Target, a glycosyl transferase from Hyphomicrobiales: MPDFKTWLRAPFVWRARALDRAVAGRDVPTLAVVAIFREEAPFLDEWLRFHEGVGVGHFYLYNNFSTDDFREVLAPWIARGLVTLTDWPVEVGQLPAYRHCIRRHRLDAKWMAFIDIDEFLFSPAADKVTDVLGRFAGAPAVGVFSPYFGSAGHEQRPPVPITRAFTRRSPLSKISAKTIANPRWIRAIRNVHLYKYWHGETIDTQGRPFDGDRPVLDLLRLNHYWSRSLSDLQTKIQRGDASTPVPRDSDWHFAAEKDMNAEEDTSILPVLEKVFGTAERSAATPAAR

Starting minibinder: MKLKELIKYLFDKYILKYFNKNKKVPYPAISAFADFQDSDDESSLGAASFLFAAEDYLSESPEGMELLDEMYDDFDDFIDDLDD

Here is the predicted structure of the unmutated complex.
Amino acid sequence: MPDFKTWLRAPFVWRARALDRAVAGRDVPTLAVVAIFREEAPFLDEWLRFHEGVGVGHFYLYNNFSTDDFREVLAPWIARGLVTLTDWPVEVGQLPAYRHCIRRHRLDAKWMAFIDIDEFLFSPAADKVTDVLGRFAGAPAVGVFSPYFGSAGHEQRPPVPITRAFTRRSPLSKISAKTIANPRWIRAIRNVHLYKYWHGETIDTQGRPFDGDRPVLDLLRLNHYWSRSLSDLQTKIQRGDASTPVPRDSDWHFAAEKDMNAEEDTSILPVLEKVFGTAERSAATPAAR
Amino acid sequence: MKLKELIKYLFDKYILKYFNKNKKVPYPAISAFADFQDSDDESSLGAASFLFAAEDYLSESPEGMELLDEMYDDFDDFIDDLDD
């Protein structure tokens, strides 16, 4: 006999399989990104251009109490049909936004990546992230390891893209992760890193059960430009964080940033050259303001 | 806890609570609930039929989606508590 837990889940597994068959017949993006943001107008355009370049076909963006010019930055992206913007005035609103997106849009993309505006998703082994996702189709999700990048000593943001300016990171013993998932299989989201599924579990890029103590960076990476410049970090501290209602302690943040510059890491640059190689004009990188 | 008791608990806590606020009658969820409670069997399809109808009913508004999140947390806890 199947155990009672397996039997109880069976209708949900069957629904998820039926929804996968329905999506297979639809002309939808292979990959969409889901992100919540607050006060990120200077960073949105580079982040969007990069992710479009690595194969993201749609962006579900949740505005969480922003007061800057983000609408003007997003307007051309919305007009192209690439960004769906939702105003999300919800305290501690990140997980609710992810659940809202999944419930509304689980038939509108084959995969969803749940990442932040300061995180850049790429494959060191392929031109596009979407070129490698098919390898993981037997699992509900793949976990993407996320090294922390510090300021590389920049007090002010240099007049170049984030990905060229900040080339130093923490040791890989201090690493985080985020999820690329098939949204039809998600049963529960209880943290921003790893989720629960109706069947199966998050795998690493070698097809093994995900293990945060065993970093694998061969096919997918998520560079987390945690501080940006030191002046950007100061601004971030003053504004707080969409995932927590408590302002950050500035002594803690600058101490943490020092540990994020231990090693040179330029692994994103070959992908960056492919993304922008025929369009060498990155749109003017916002100067520090 | 028996599955019928769980489904009644979820109906009372989430479906009736939301109906009392928004006044839209949840006919599919009521029908699935009544059919499940009246059956001699605790079928996984019957329980799922209620949960799918509840999901449709609650997902129409932000207030309903908040209750839906809580309902599935309770259901998920029930599933996890079945581990021996």
């Amino acid at each position: 006999m199947p155990d009672f837990k397996t039997w109880l889940r069976a209708p949900f597994v069957w629904r998820a399989r039926a929804l996968d068959r329905a999506v297979a017949g639809r002309d939808v993006p292979t990959l969409a990104v889901v992100a919540i943001f607050r006060e990120e107008a200077p960073f949105l355009d580079e982040w969007l251009r990069f992710h479009e370049g690595v194969g993201v076909g749609h962006f579900y963006l949740y505005n969480n109490f922003s007061t800057d010019d983000f609408r003007e930055v997003l307007a051309p992206w919305i007009a192209r049909g690439l960004v769906t913007l939702t105003d999300w005035p919800v305290e501690v609103g990140q997980l609710p936004a992810y659940r809202h997106c999944i419930r509304r849009h689980r038939l509108d993309a084959k995969w969803m990546a749940f990442i932040d505006i300061d995180e850049f998703l790429f494959s060191p082994a392929a031109d596009k992230v979407t070129d490698v996702l098919g390898r993981f189709a037997g699992a509900p999700a793949v976990g993407v390891f996320s090294p922390y990048f510090g300021s590389a000593g920049h007090e002010q943001r240099p007049p170049v893209p984030i990905t060229r300016a900040f080339t130093r990171r923490s040791p890989l013993s201090k690493i985080s992760a985020k999820t690329i998932a098939n949204p039809r299989w998600i049963r529960a989201i209880r943290n921003v890193h790893l989720y629960k599924y109706w069947h199966g579990e998050t795998i690493d890029t070698q097809g093994r059960p995900f293990d945060g103590d065993r970093p694998v960076l061969d096919l997918l990476r998520l560079n987390h430009y945690w501080s940006r410049s030191l002046s950007d970090l100061q601004t971030k501290i003053q504004r707080g964080d969409a995932s927590t209602p408590v302002p950050r302690d500035s002594d803690w943040h600058f101490a943490a940033e020092k540990d994020m510059n231990a090693e040179e890491d330029t692994s994103i640059l070959p992908v960056l050259e492919k993304v922008f190689g025929t369009a060498e004009r990155s749109a003017a990188t916002p100067a520090a303001r | 806890m028996k599955l019928k008791e769980l489904i009644k608990y979820l109906f009372d806590k989430y479906i009736l609570k939301y109906f009392n606020k928004n006044k839209k009658v949840p006919y599919p969820a009521i029908s699935a609930f009544a059919d499940f409670q009246d059956s001699d069997d605790e079928s996984s399809l019957g329980a799922a039929s209620f949960l799918f109808a509840a999901e449709d009913y609650l997902s129409e508004s932000p207030e309903g989606m908040e209750l839906l999140d809580e309902m599935y947390d309770d259901f998920d806890d029930f599933i996890d508590d079945l581990d021996d």

The structures and binding effects described here, however plausible, were computed and never measured.

## Candidate 1

The binder swaps were serine 44 to proline, proline 62 to methionine and methionine 65 to tyrosine. Ser44 had hydrogen-bonded to the backbone of target Trp7 and lain against Trp7, Leu8 and Pro11. Met65 had touched target His100, while Pro62 had no lasting contact.

In the prediction, these swaps helped binding, and the candidate became the parent sequence. Pro44 gave up the hydrogen bond but kept the packing, Tyr65 stayed on His100, and Met62 reached target Trp88. Added nonpolar contact may explain the gain, though no swap was tested alone.

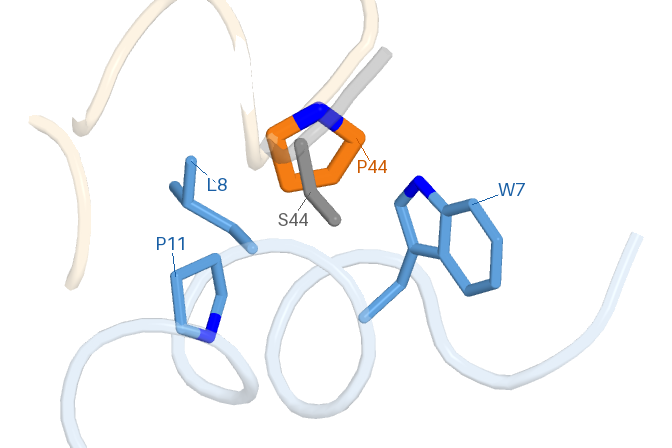
Serine 44 to proline beside target Trp7, Leu8 and Pro11, with the old side chain gray, the new one orange and target residues blue. These views use one predicted model apiece and draw its polar contacts as dashes; some don't hold up in repeat predictions, and the text doesn't count them.

## Candidate 2

This candidate changed leucine 51 to glutamate, glutamate 55 to aspartate and aspartate 80 to asparagine. Leu51 had rested on target Phe12, Glu55 had formed a salt bridge with Arg15, and Asp80 had paired with Arg187 and Lys196.

It was predicted to stick far worse than the parent sequence and could not be placed reliably. Putting charge beside Phe12, shortening one acid and neutralizing another could each have contributed.

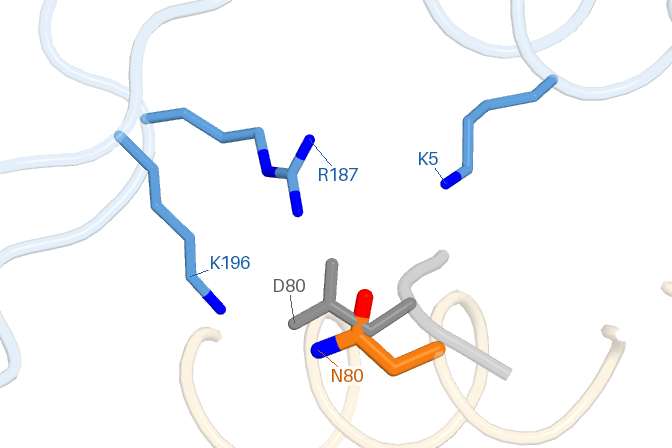
Aspartate 80 to asparagine, overlaid on the parent's pose, with target Lys5, Arg187 and Lys196.

## Candidate 3

The swaps were lysine 21 to glutamate and glutamate 70 to asparagine. Neither old residue had touched the target consistently.

Engineered into the parent sequence, the pair tightened modelled binding and was carried forward. The new residues also stayed clear of the target, so contacts did not explain the gain.

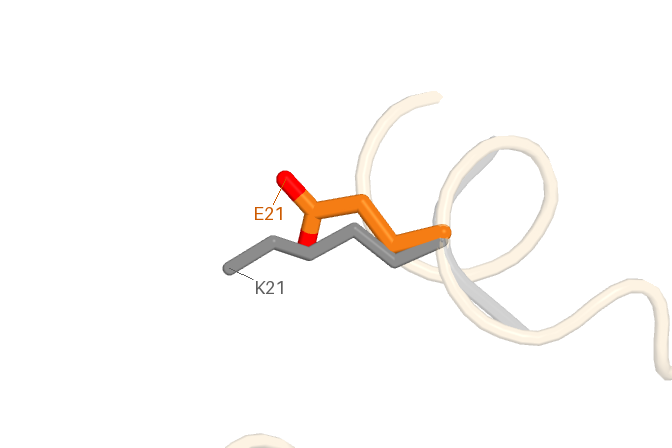
Lysine 21 to glutamate, with no target residue near enough to draw.

## Candidate 4

Here the swaps were glutamate 55 to tyrosine and aspartate 69 to tryptophan. Glu55 had formed salt bridges with target Arg15 and Arg106, and Asp69 with Arg99 and Arg103.

Predicted binding worsened sharply, and no dependable pose emerged. Aromatic rings can stack on arginine, but here they probably could not make up for the lost negative charge.

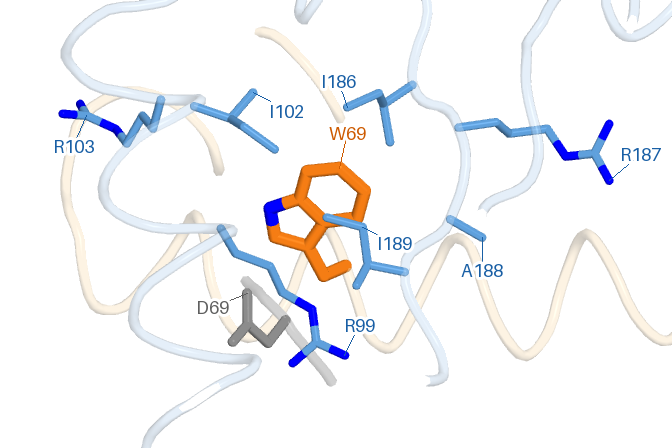
Aspartate 69 to tryptophan, with target residues including Arg99, Arg103 and Arg187.

## Candidate 5

This candidate combined phenylalanine 52 to alanine, aspartate 69 to glutamine and aspartate 73 to glutamate. Phe52 had covered target Phe12 and Arg15, and Asp69 had paired with Arg99 and Arg103. Asp73 had held Arg190 through a salt bridge and a backbone hydrogen bond.

When evaluated, the combination badly hurt computed binding and left the binder's position uncertain. Losing the ring and a charge seemed likelier causes than lengthening an acid, but the effects were not separated.

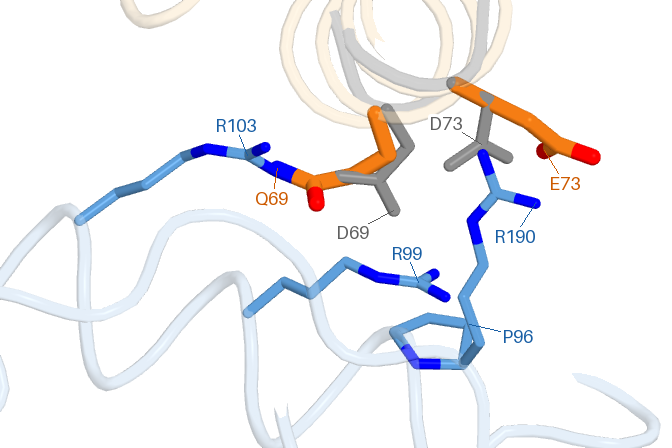
Aspartate 69 to glutamine and aspartate 73 to glutamate, overlaid on the parent's pose, with target Arg99, Arg103 and Arg190.

## Candidate 6

The swaps were methionine 1 to isoleucine, leucine 45 to isoleucine and leucine 68 to phenylalanine. Met1 had touched target Phe4, Leu45 had grazed Pro11, and Leu68 had leaned on Arg103.

The binder bearing them was expected to hold far less well than the parent sequence. Ile45 and Phe68 kept the old contacts, but Ile1 left Phe4. Binder Asp73 lost its backbone hydrogen bond and packing with Arg190, and binder Phe75 left Leu8. New contacts with target Arg187 and Trp198 apparently did not compensate.

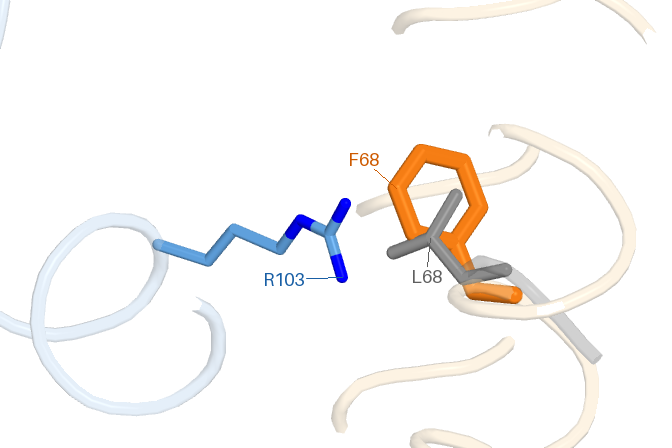
Leucine 68 to phenylalanine beside target Arg103.

## Candidate 7

This candidate changed tyrosine 72 to tryptophan, aspartate 76 to tryptophan and aspartate 84 to glutamine. Tyr72 had brushed target Phe12, Arg15 and Arg103. Asp76 had formed salt bridges with Arg187, Arg190 and Lys196, while Asp84 had no regular partner.

Introduced together, the swaps greatly loosened predicted binding, and no convincing complex formed. The likeliest cause was a bulky neutral ring replacing the acid within that positive cluster.

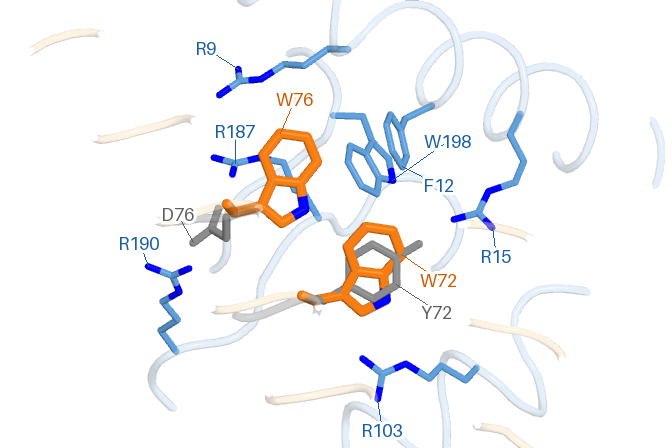
Tyrosine 72 to tryptophan and aspartate 76 to tryptophan, with target residues including Phe12, Arg187 and Arg190.

## Candidate 8

The swaps were methionine 1 to valine and proline 44 to methionine. Met1 had contacted target Phe4, and Pro44 had sat against Trp7, Leu8 and Pro11.

Modelled binding became much worse. Met44 kept the same neighbors, but Val1 did not engage Phe4, and binder Ala48 lost target Phe12. A longer side chain at 44 may have shifted its helix, although the loss at position 1 could also have mattered.

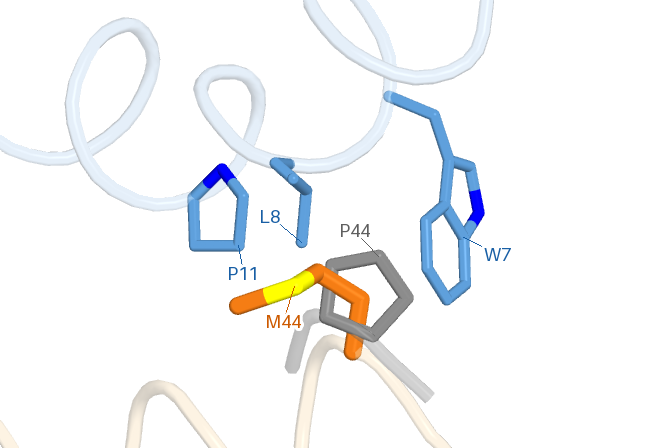
Proline 44 to methionine beside target Trp7, Leu8 and Pro11.

## Candidate 9

The only swap was phenylalanine 52 to tryptophan. Phe52 had lain against target Phe12 and Arg15.

The swap helped predicted binding and joined the parent sequence. Trp52 kept those contacts and extended to Pro11, which binder Leu45 now also met more fully. The larger ring probably covered more of this nonpolar helix face while remaining a good partner for arginine.

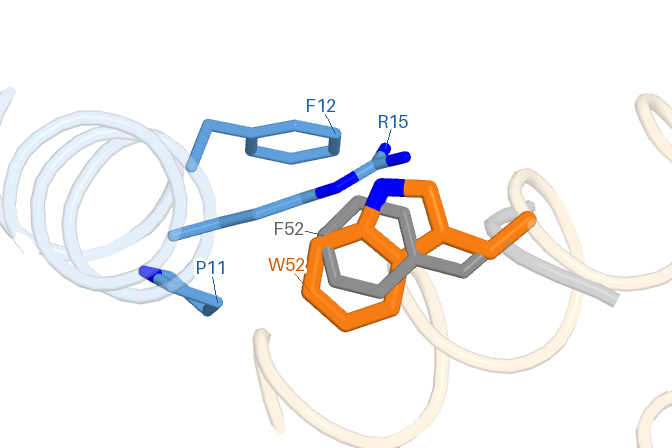
Phenylalanine 52 to tryptophan beside target Pro11, Phe12 and Arg15.

## Candidate 10

This candidate paired glutamate 55 to leucine with leucine 82 to isoleucine. Glu55 had formed a salt bridge with target Arg106, and Leu82 had rested on Phe4 and Lys5.

It was computed to stick far worse than the parent sequence, with no trustworthy placement. Leucine cannot pair with arginine, which made position 55 the stronger suspect, though isoleucine's branching might also have disturbed the helix.

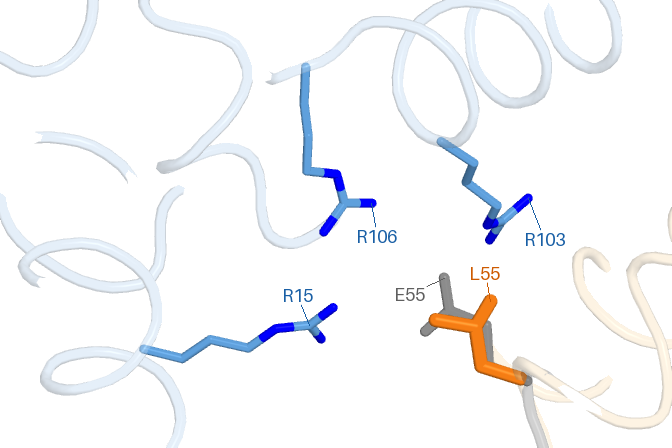
Glutamate 55 to leucine, overlaid on the parent's pose, with target Arg15, Arg103 and Arg106.

## Candidate 11

The swaps were leucine 51 to serine, isoleucine 79 to glutamine and aspartate 80 to asparagine. Leu51 had touched target Phe12, Ile79 had lain along Lys5 and Arg187, and Asp80 had paired with Arg187 and Lys196.

Built into the parent sequence, they loosened predicted binding severely and left the pose unresolved. Nonpolar packing and charge pairing were probably weakened together.

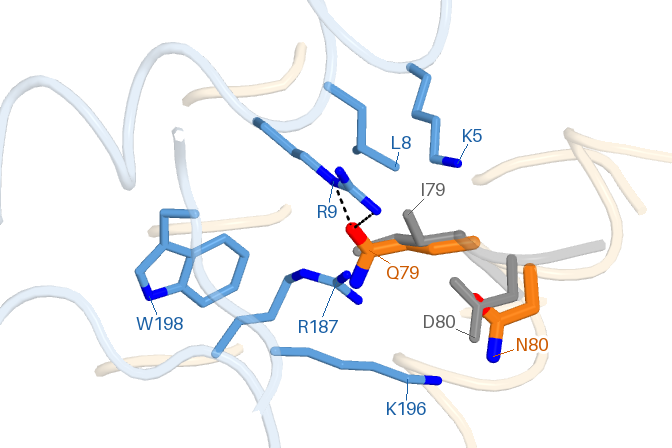
Isoleucine 79 to glutamine and aspartate 80 to asparagine, with target residues including Lys5, Arg187 and Lys196.

## Candidate 12

The same positions took different swaps: leucine 51 to methionine, isoleucine 79 to glutamate and aspartate 80 to glycine. The old partners were again target Phe12 for Leu51, Lys5 and Arg187 for Ile79, and Arg187 and Lys196 for Asp80.

Expected binding fell steeply. Met51 stayed on Phe12, and Glu79 touched Leu8 and formed a salt bridge with Arg9. However, Gly80 lost its partners, and binder Asp73 lost its backbone hydrogen bond and packing with Arg190. The new salt bridge apparently could not offset these losses, and glycine may also have weakened the helix.

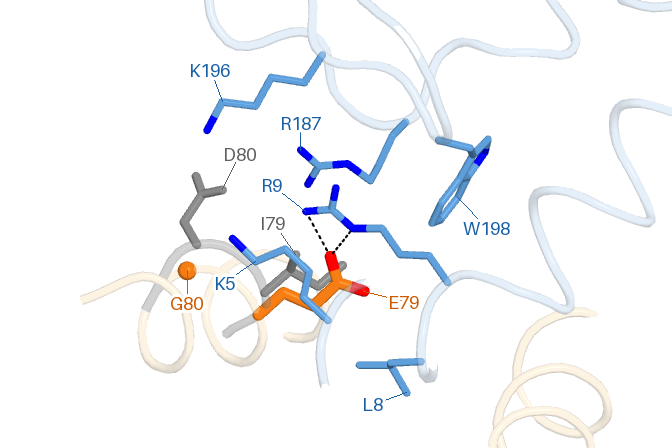
Isoleucine 79 to glutamate and aspartate 80 to glycine, with target residues including Arg9, Arg187 and Lys196.

## Candidate 13

This candidate changed phenylalanine 19 to glutamine, serine 49 to alanine and aspartate 81 to serine. None had been in sustained contact with the target.

The set helped computed binding and became part of the parent sequence. The new residues also stayed off the target, so contacts offered no explanation. Alanine's preference for helices was one possible contribution.

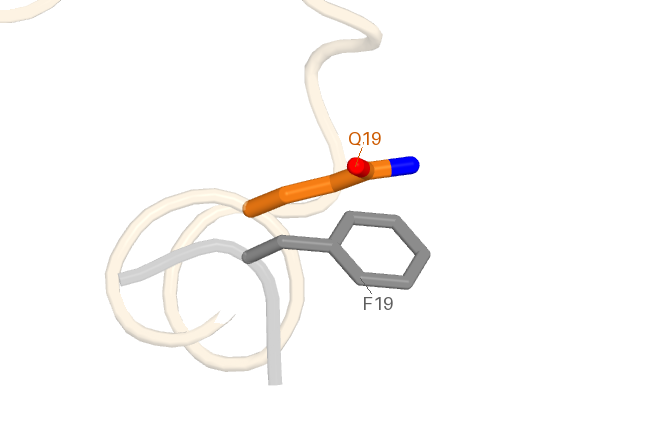
Phenylalanine 19 to glutamine, with no target residue near enough to draw.

## Candidate 14

The swaps were glutamate 55 to methionine and aspartate 69 to serine. Glu55 had paired with target Arg15 and Arg106, and Asp69 with Arg99 and Arg103.

This binder was predicted to hold far worse than the parent sequence and had no reliable pose. These side chains failed as the bulky rings of candidate 4 had, suggesting that lost charge mattered more than size.

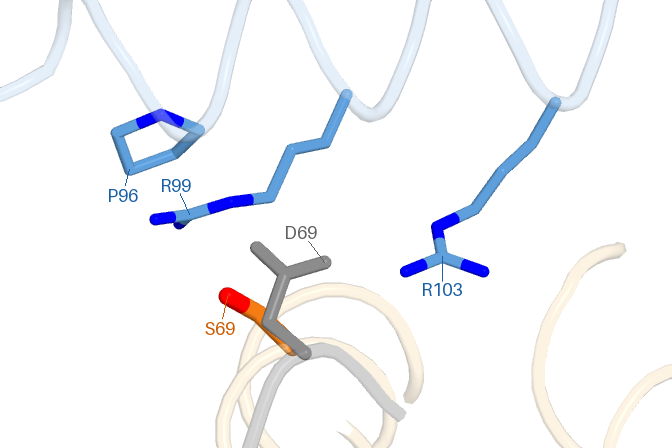
Aspartate 69 to serine, overlaid on the parent's pose, with target Pro96, Arg99 and Arg103.

## Candidate 15

This candidate combined proline 44 to isoleucine, tyrosine 72 to asparagine and aspartate 77 to asparagine. Pro44 had nestled against target Trp7, Leu8 and Pro11, Tyr72 had skimmed Arg103, and Asp77 had formed a salt bridge with Arg190.

In the parent sequence, these swaps greatly loosened modelled binding, and the binder could not be positioned with confidence. Extra bulk at 44, the missing ring and the lost charge were all plausible causes.

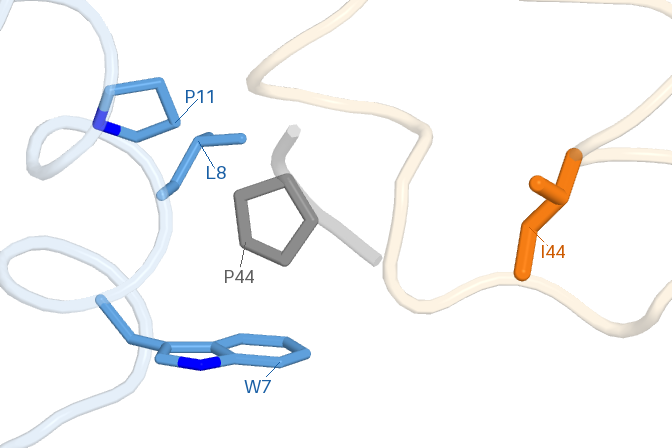
Proline 44 to isoleucine, overlaid on the parent's pose, with target Trp7, Leu8 and Pro11.

## What the predictions favored

Candidate 13 was the best design and also carried the swaps from candidates 1, 3 and 9. It was predicted to bind far better than the starting binder, through a confidently modelled interface.

Final sequence: MKLKELIKYLFDKYILKYQNENKKVPYPAISAFADFQDSDDESPLGAAAFLWAAEDYLSESMEGYELLDNMYDDFDDFIDSLDD

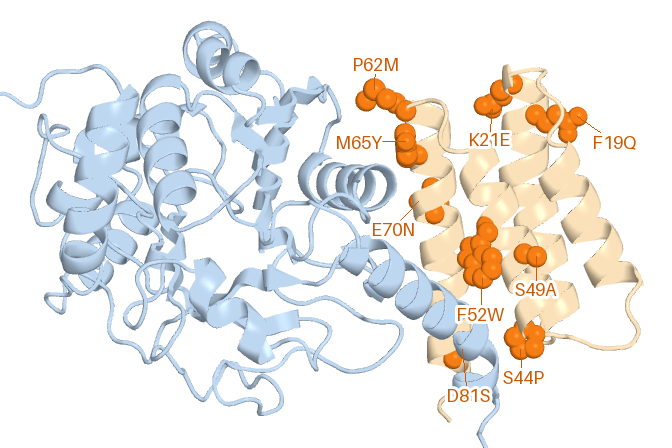
The final complex, with the target pale blue, the binder pale orange and side chains that differ from the start as orange spheres.

The predictions favored nonpolar cover for the target helix bearing Phe4, Trp7, Leu8, Pro11 and Phe12. The binder supplied compact Pro44 and Ala48, aliphatic Leu45, Leu51, Ile79 and Leu82, and aromatic Trp52, Phe75 and Phe78. Tryptophan at 52 was the only gain traced to a single swap. Binder Met62 and Tyr65 extended the packing to target Trp88 and His100.

They also favored acids facing the target's positive residues: binder Glu55 for Arg15 and Arg106, Asp69 for Arg99 and Arg103, and Asp73, Asp76, Asp77 and Asp80 for the cluster of Arg187, Arg190 and Lys196. The changes to avoid were neutralizing these acids, making 51 or 79 polar, shrinking 52, enlarging 44 and replacing Met1 with a branched residue. Each was tried only alongside other swaps, so the evidence against any one remained indirect.